Client: A phenylalanine stands out among the leucines and arginines at this helical site on osmotically inducible protein C from Actinomycetes. The target sequence is MTTAAAPLEYKVTARAVHGDVAEVTAAQAVVPIDAGWATPSTGAPGPADLLGSAFAACMLKNLARSGALLGFEYDDAHLEVVLHRQDAPPKFTHIEYALRISTDEPERRVELVHTNLRKFGTVYNTLAAVCEVHGTVTAVRRTQKKT

My starting minibinder is NEEIERRIEQLAERYQEIRAKHKAGDPEALREIRELVRRVERYRRELRASGEASPELMQALEFLLAFVDDLLDQIEDDAAAAAQ

Computed backbone of the complex, before any changes:
């Protein structure tokens, strides 16, 4: 005897009017996107920027889970993500990241977080299955106040 | 999955309590962390066998287990150093 799985799905819609900035609606947010061809950039994110943004969001959500679930204390985090692509065939070949966390947590716990970031996350695991993914997580100590 | 999430949160709260006890020098921390490791590992096996937990919840449990295992190692190392 089996029961139907409760599917976990995400729906995104997109709309374009020729000559205008296109839009993606995700959850309750409307995001302008660069969907033009052979035209000057409008400053809106294109497909690669959105893919990198999804990767970054995945990492930041997992860092937040460490805070909320496990008491990992930090003030802020800064993440840079670089996507590398090739022309033929057109695809991404590898992703590099550098996550800097403002924290006084010991390096042992920072490394535990990094290990878990490398192993978990739906977006992370999906991309790691199709390209190389590597990077660093670094603690920036909160030892001084400005004055 | 709400029940599973609540159970994982309760285990995480227990982890934080034990960590605080160890920092305060409470000798019960070693016994309590050993018990928590067994409890978390048993729960992981149960959820894997039942298949009822979402992948996200299984990953949260694995996150927790990594921290629980590290605390066990830390407390055992501190106890061994104190005995020498």
């Amino acid at each position: 005897m089996t029961t139907a799985a409760a599917p976990l799905e995400y729906k995104v819609t997109a709309r374009a009017v020729h000559g205008d900035v296109a839009e993606v609606t995700a959850a309750q947010a409307v995001v302008p996107i660069d969907a033009g061809w052979a035209t000057p950039s409008t400053g809106a994110p294109g497909p690669a920027d959105l893919l990198g943004s999804a990767f970054a969001a995945c990492m930041l959500k997992n860092l937040a889970r460490s805070g909320a679930l496990l008491g990992f204390e930090y003030d802020d985090a800064h993440l840079e993500v670089v996507l590398h692509r090739q022309d033929a065939p057109p695809k991404f070949t590898h992703i590099e990241y550098a996550l800097r966390i403002s924290t006084d947590e010991p390096e042992r716990r920072v490394e535990l977080v990094h290990t878990n970031l490398r192993k978990f996350g739906t977006v992370y695991n999906t991309l790691a299955a199709v390209c190389e993914v590597h990077g660093t997580v670094t603690a920036v100590r909160r030892t001084q106040k400005k004055t | 999955n709400e029940e599973i999430e609540r159970r994982i949160e309760q285990l995480a709260e227990r982890y934080q309590e034990i960590r605080a006890k160890h920092k305060a020098g409470d000798p019960e921390a070693l016994r309590e962390i050993r018990e928590l490791v067994r409890r978390v590992e048993r729960y992981r096996r149960e959820l894997r066998a039942s298949g009822e937990a979402s992948p996200e919840l299984m990953q949260a449990l694995e996150f927790l287990l990594a921290f629980v295992d590290d605390l066990l190692d830390q407390i055992e190392d501190d106890a061994a150093a104190a005995a020498q």

Consultant: Every structure and outcome here is computed by a model, and none is measured. Each candidate is compared with the reference, the best design so far. Initially that is your starting binder, which has no reliable predicted binding mode.

Client: What does A12L+A60E+F63I do to the binder?

Consultant: A12 is in its first helix, A60 and F63 in its third, all without known partners. The combination is computed to be unfavorable. Placement stays uncertain, so contacts cannot explain why, and the start remains the reference.

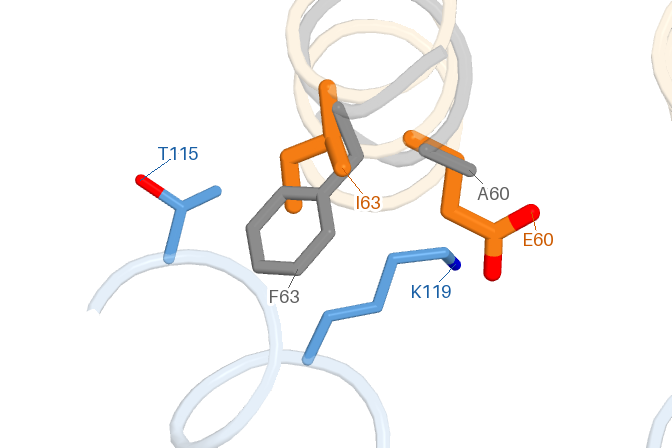
F63I and A60E near target T115 and K119, with the old binder overlaid on the new pose, old side chains gray, new ones orange and target residues blue. Dashes in these pictures mark polar contacts in a single prediction; the text counts only contacts that most of the models share.

Client: And F67L alone?

Consultant: Binder F67, in the third helix, has no assignable contacts yet. The predicted effect is negative, again without a dependable pose. Leucine may offer too little nonpolar surface, and we keep phenylalanine.

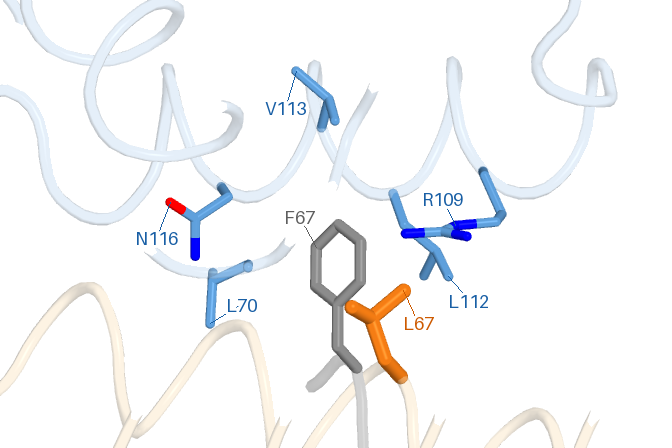
F67L with target L70, R109, L112, V113 and N116.

Client: How about A60H+F67W?

Consultant: This enlarges two third-helix residues whose partners are still undefined. It is computed to be about neutral, so the reference stands. Binder H60 grazes target R65, while W67 lies against target S66, L70, F72, R109, L112 and V113. That largely nonpolar patch seems able to take a big ring, though the pair brings no net gain.

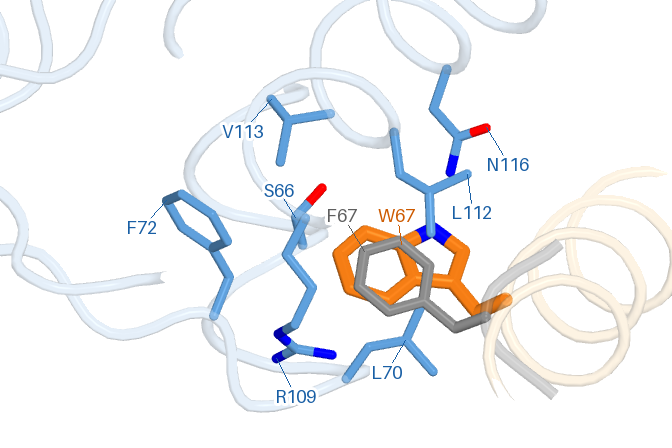
F67W with target S66, L70, F72, R109, L112 and V113.

Client: What about E56D+A60S?

Consultant: These lie a turn apart in the third helix, also without established contacts. The predicted effect is positive, and this becomes the reference. Binder D56 forms a salt bridge with target R65, and S60 hydrogen-bonds to the same arginine. Together the short polar side chains probably anchor the helix, though their shares cannot be separated.

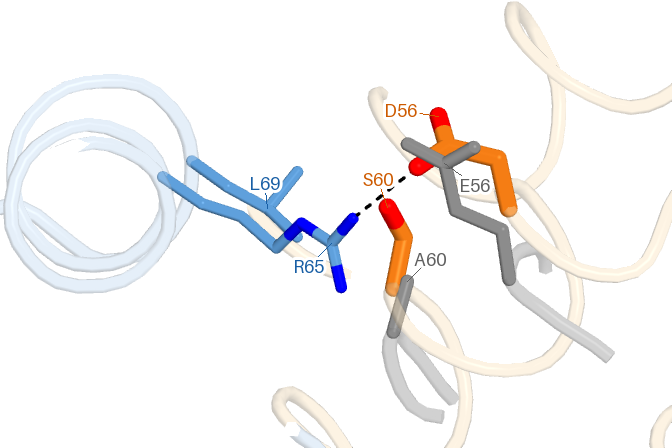
E56D and A60S with target R65 and L69.

Client: What happens with Q16S?

Consultant: Binder Q16, in the first helix, hydrogen-bonds to the backbone of target L69 and rests on L70. The predicted effect is roughly nil, so glutamine stays. Serine keeps no lasting contact, suggesting that those interactions are dispensable.

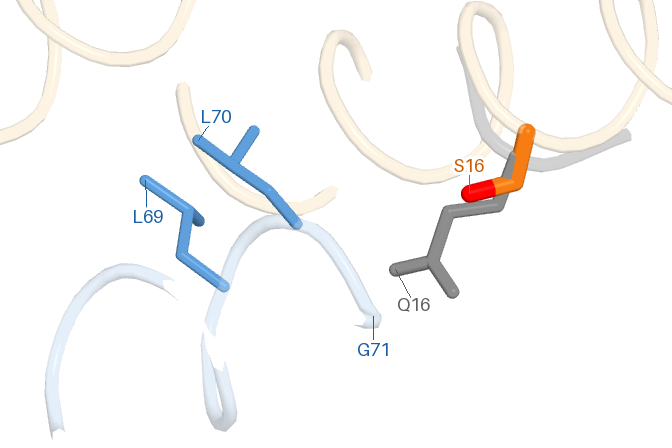
Q16S with target L69, L70 and G71.

Client: And R19K+F63Q+F67Y?

Consultant: Binder R19, in the first helix, pairs with target E105 and lies against the like-charged R109. Binder F63 touches target N62, R65, N116 and F120, while F67 covers target L70, R109 and L112. The set is computed to be strongly unfavorable and is dropped. The pose becomes unreliable, perhaps because both phenylalanine sites turn more polar, though the lysine may contribute.

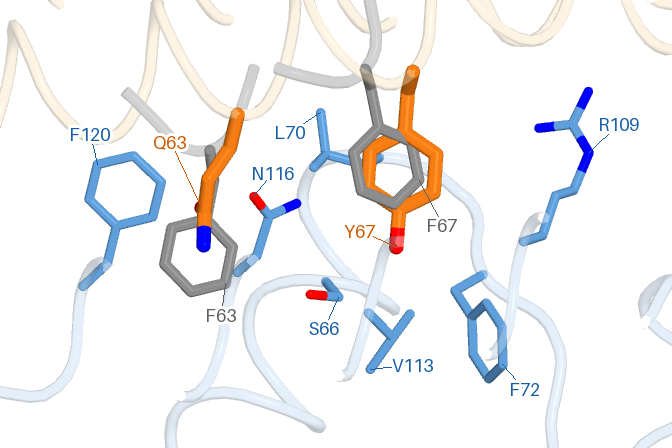
F63Q and F67Y with target S66, L70, R109, N116 and F120.

Client: What would F63P+L64W do?

Consultant: It replaces the binder ring beside target F120 and the neighboring leucine, which touches target L70. The predicted effect is strongly negative, so both original residues stay. No clear pose survives. Proline tends to disrupt helices and tryptophan may crowd the interface; either could be responsible.

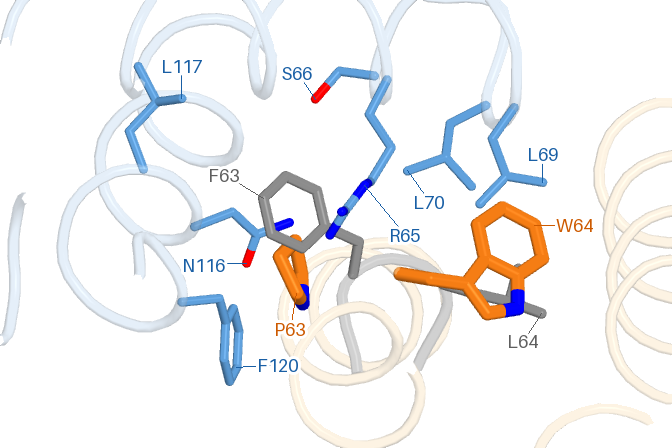
F63P and L64W, overlaid on the earlier design's pose, with target R65, L69, L70 and F120.

Client: How does Q16W+F67I fare?

Consultant: Binder Q16 meets target L69 and L70, and F67 also leans on that L70. This pair is computed to be highly unfavorable, and the reference holds. The model loses a definite placement. Isoleucine may fill the ring's space poorly, but the bulky tryptophan could also interfere.

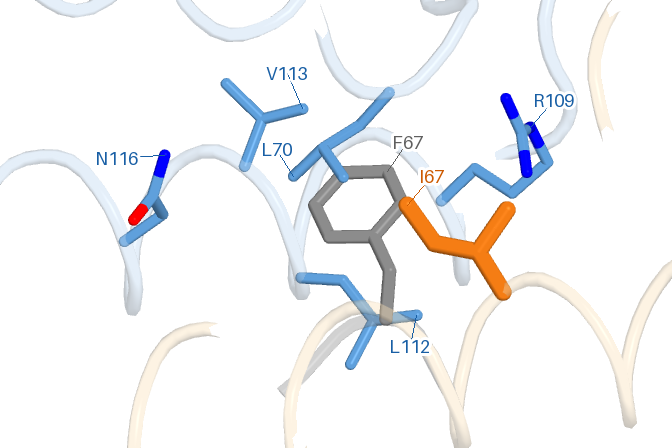
F67I with target L70, R109, L112, V113 and N116.

Client: And G51V+E62V?

Consultant: Binder G51 sits in a loop without persistent target contact, while E62, in the third helix, touches target F120. Here the predicted effect is negative, and neither is kept. With the pose uncertain, I can only suggest that the loop needs glycine's flexibility or that valine suits the helix poorly.

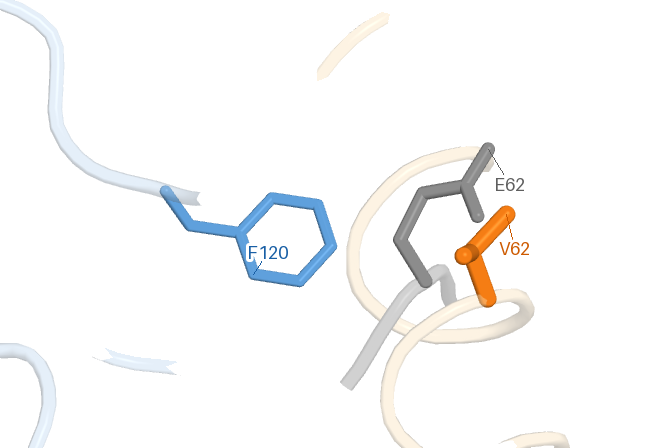
E62V with target F120.

Client: What about F63Q+F67Y+D73E?

Consultant: Besides changing the binder rings that meet target F120 and L112, it lengthens D73, which only brushes target R108. This is computed to be very unfavorable, leaves no trustworthy pose and is set aside. F63Q+F67Y has now accompanied a large loss with different third mutations, which implicates the pair without singling out either member.

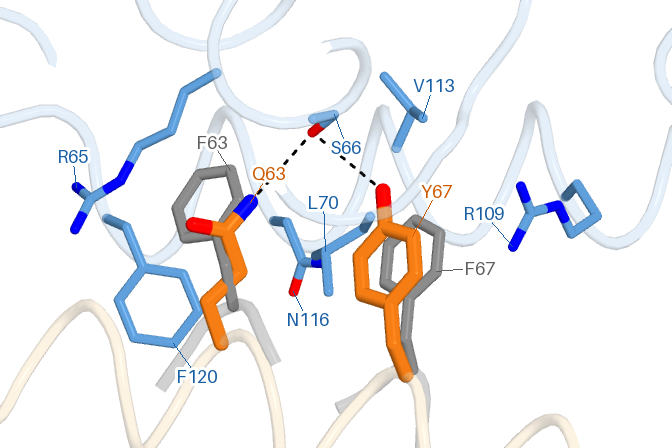
F63Q and F67Y with target R65, L70, R109, N116 and F120.

Client: And A66Y+F67Y?

Consultant: Binder A66 lightly touches target L112 and N116, next to where F67 packs. The predicted effect is negative, so the reference is unchanged. The binding mode is again unresolved. Tyrosine might be too large at binder position 66, or its hydroxyl unwelcome at 67.

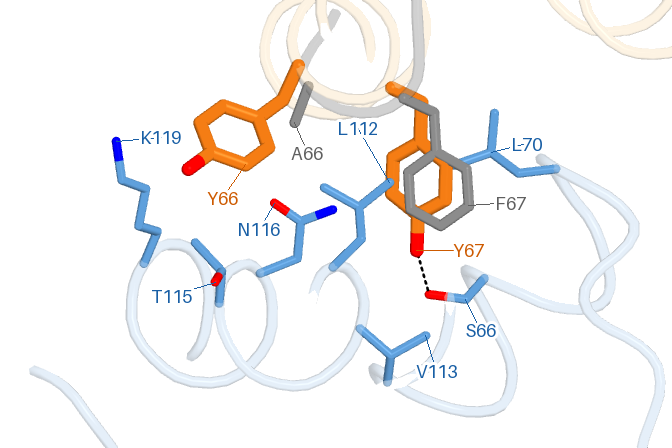
A66Y and F67Y with target L70, L112, N116 and K119.

Client: What comes of Q16G+F67V?

Consultant: It shrinks two binder residues that share target L70. It is computed to be sharply unfavorable, with no credible pose, and is discarded. Since Q16S was tolerated, I suspect the lost ring, although glycine could also loosen the first helix.

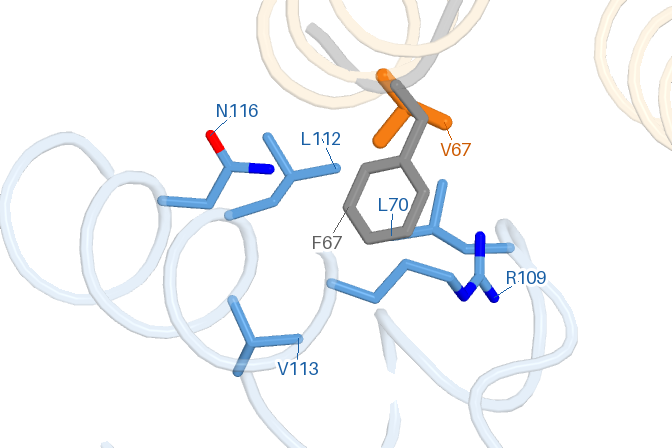
F67V with target L70, R109, L112, V113 and N116.

Client: How about E62N+A66S+A79I?

Consultant: In the third helix, binder E62 rests on target F120, A66 skims target L112 and N116, and A79 has no regular partner. The trio is computed to be favorable and becomes the reference.

Binder S66 hydrogen-bonds to target N116, binder N62 still meets F120, and I79 makes no stable contact. Binder Q59 now packs against F120 but loses hydrogen bonds to target R65 and T122, and Q16 loses its bond to L69. The serine's bond is a plausible contributor, but no mutation is isolated.

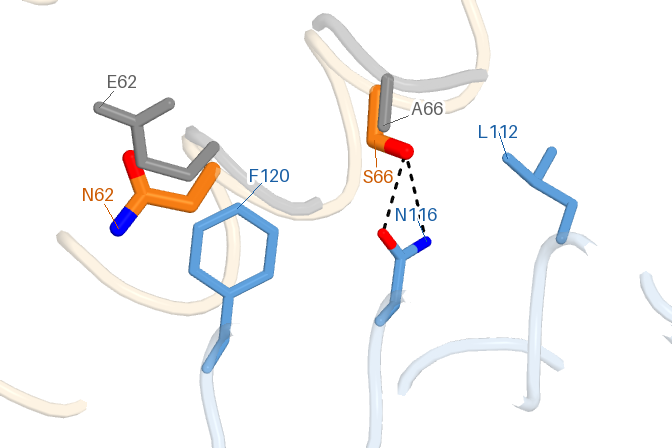
A66S and E62N with target L112, N116 and F120.

Client: What does Q59I do?

Consultant: Binder Q59, in the third helix, lies on target F120 and hydrogen-bonds to its backbone. The predicted effect is positive, and isoleucine joins the reference. It packs against target R65 instead, while binder F63 gains contact with target L70. Arginine's stem is nonpolar, so covering it may repay the lost hydrogen bond.

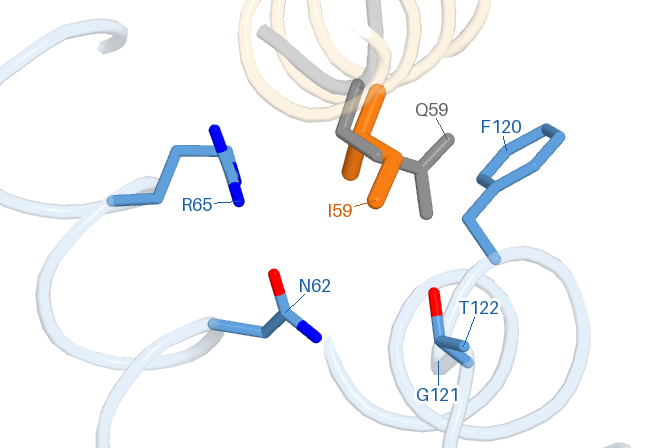
Q59I with target N62, R65, F120 and T122.

Client: And R19Y+D77E?

Consultant: Binder R19 has its salt bridge to target E105 but sits near the positive R109. D77, late in the third helix, hardly reaches target R108. Together they are computed to be favorable, and both are carried forward.

Binder Y19 lies against R109 and E77 forms a salt bridge with R108, while F67 loses contact with R109. Relieved repulsion and the acid's longer reach may outweigh the lost E105 pairing, though either mutation could dominate.

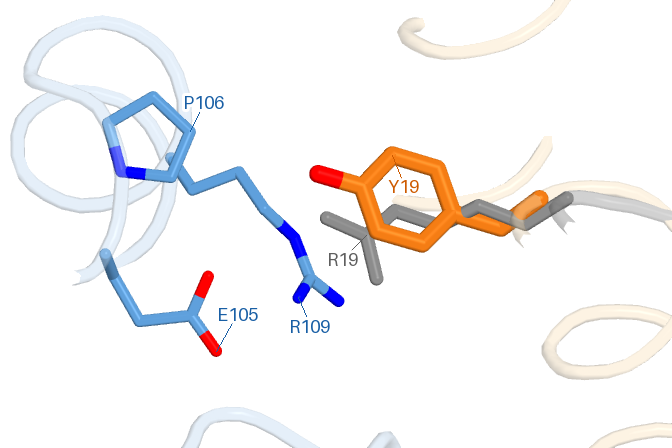
R19Y with target E105, P106 and R109.

Client: What about S50T+L61I?

Consultant: Binder S50, in the second helix, and L61, in the third, have no consistent target contacts. The predicted effect is essentially neutral, and the reference stays. Their replacements gain no contacts either, which probably explains the indifference.

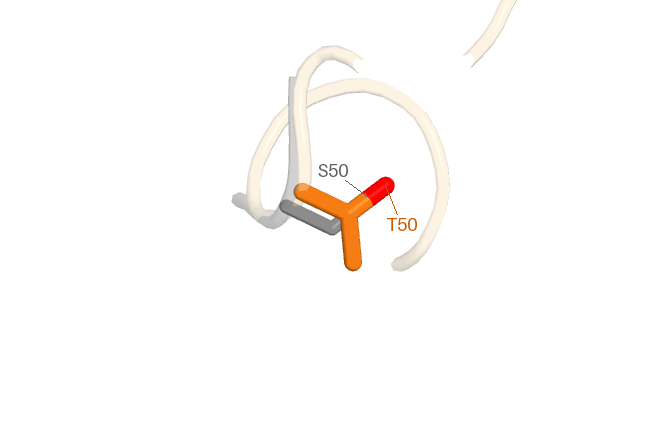
S50T, with no target residue near enough to draw.

Client: Which design is best overall?

Consultant: The one carrying R19Y+E56D+Q59I+A60S+E62N+A66S+D77E+A79I. It is computed to be far more favorable than the start, with a confidently modelled interface. Its sequence is NEEIERRIEQLAERYQEIYAKHKAGDPEALREIRELVRRVERYRRELRASGEASPDLMISLNFLLSFVDDLLDQIEEDIAAAAQ

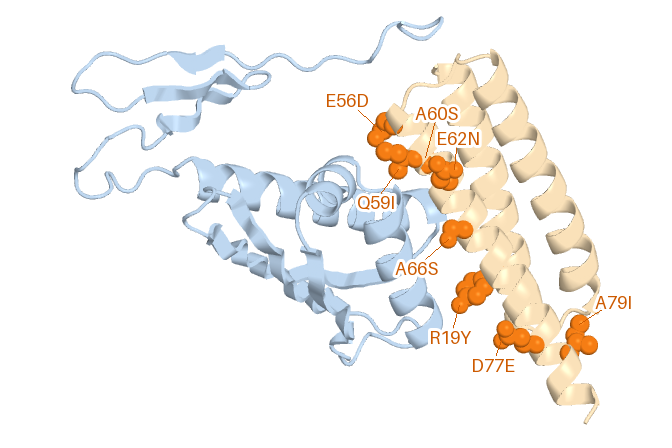
The whole final complex, with the target pale blue, the binder pale orange and side chains that differ from the start as orange spheres.

Client: So what does this target want from a binder?

Consultant: The predictions favor a nonpolar center with polar partners around it. Binder F63 lies among target N62, R65, L70, N116 and F120, while F67 and L64 add packing on L70, and F67 reaches L112. From the first helix, binder I8 and A12 cover target L69, and Y15 touches L70 and hydrogen-bonds to R109.

Each target arginine has its own partners. R65 takes a short acid at binder position 56, a small hydroxyl at 60 and a nonpolar side chain at 59. R108 takes acids at binder positions 70 and 77, and R109 an uncharged ring at 19. Serine at binder position 66 suits target N116. Several of these preferences rest on combined mutations.

The predictions argue against giving up the ring at binder position 63, or using aliphatic residues or tyrosine at 67, although only F67L was tested alone. Proline within the third helix, bulk at binder positions 64 or 66, and G51V+E62V also look best avoided.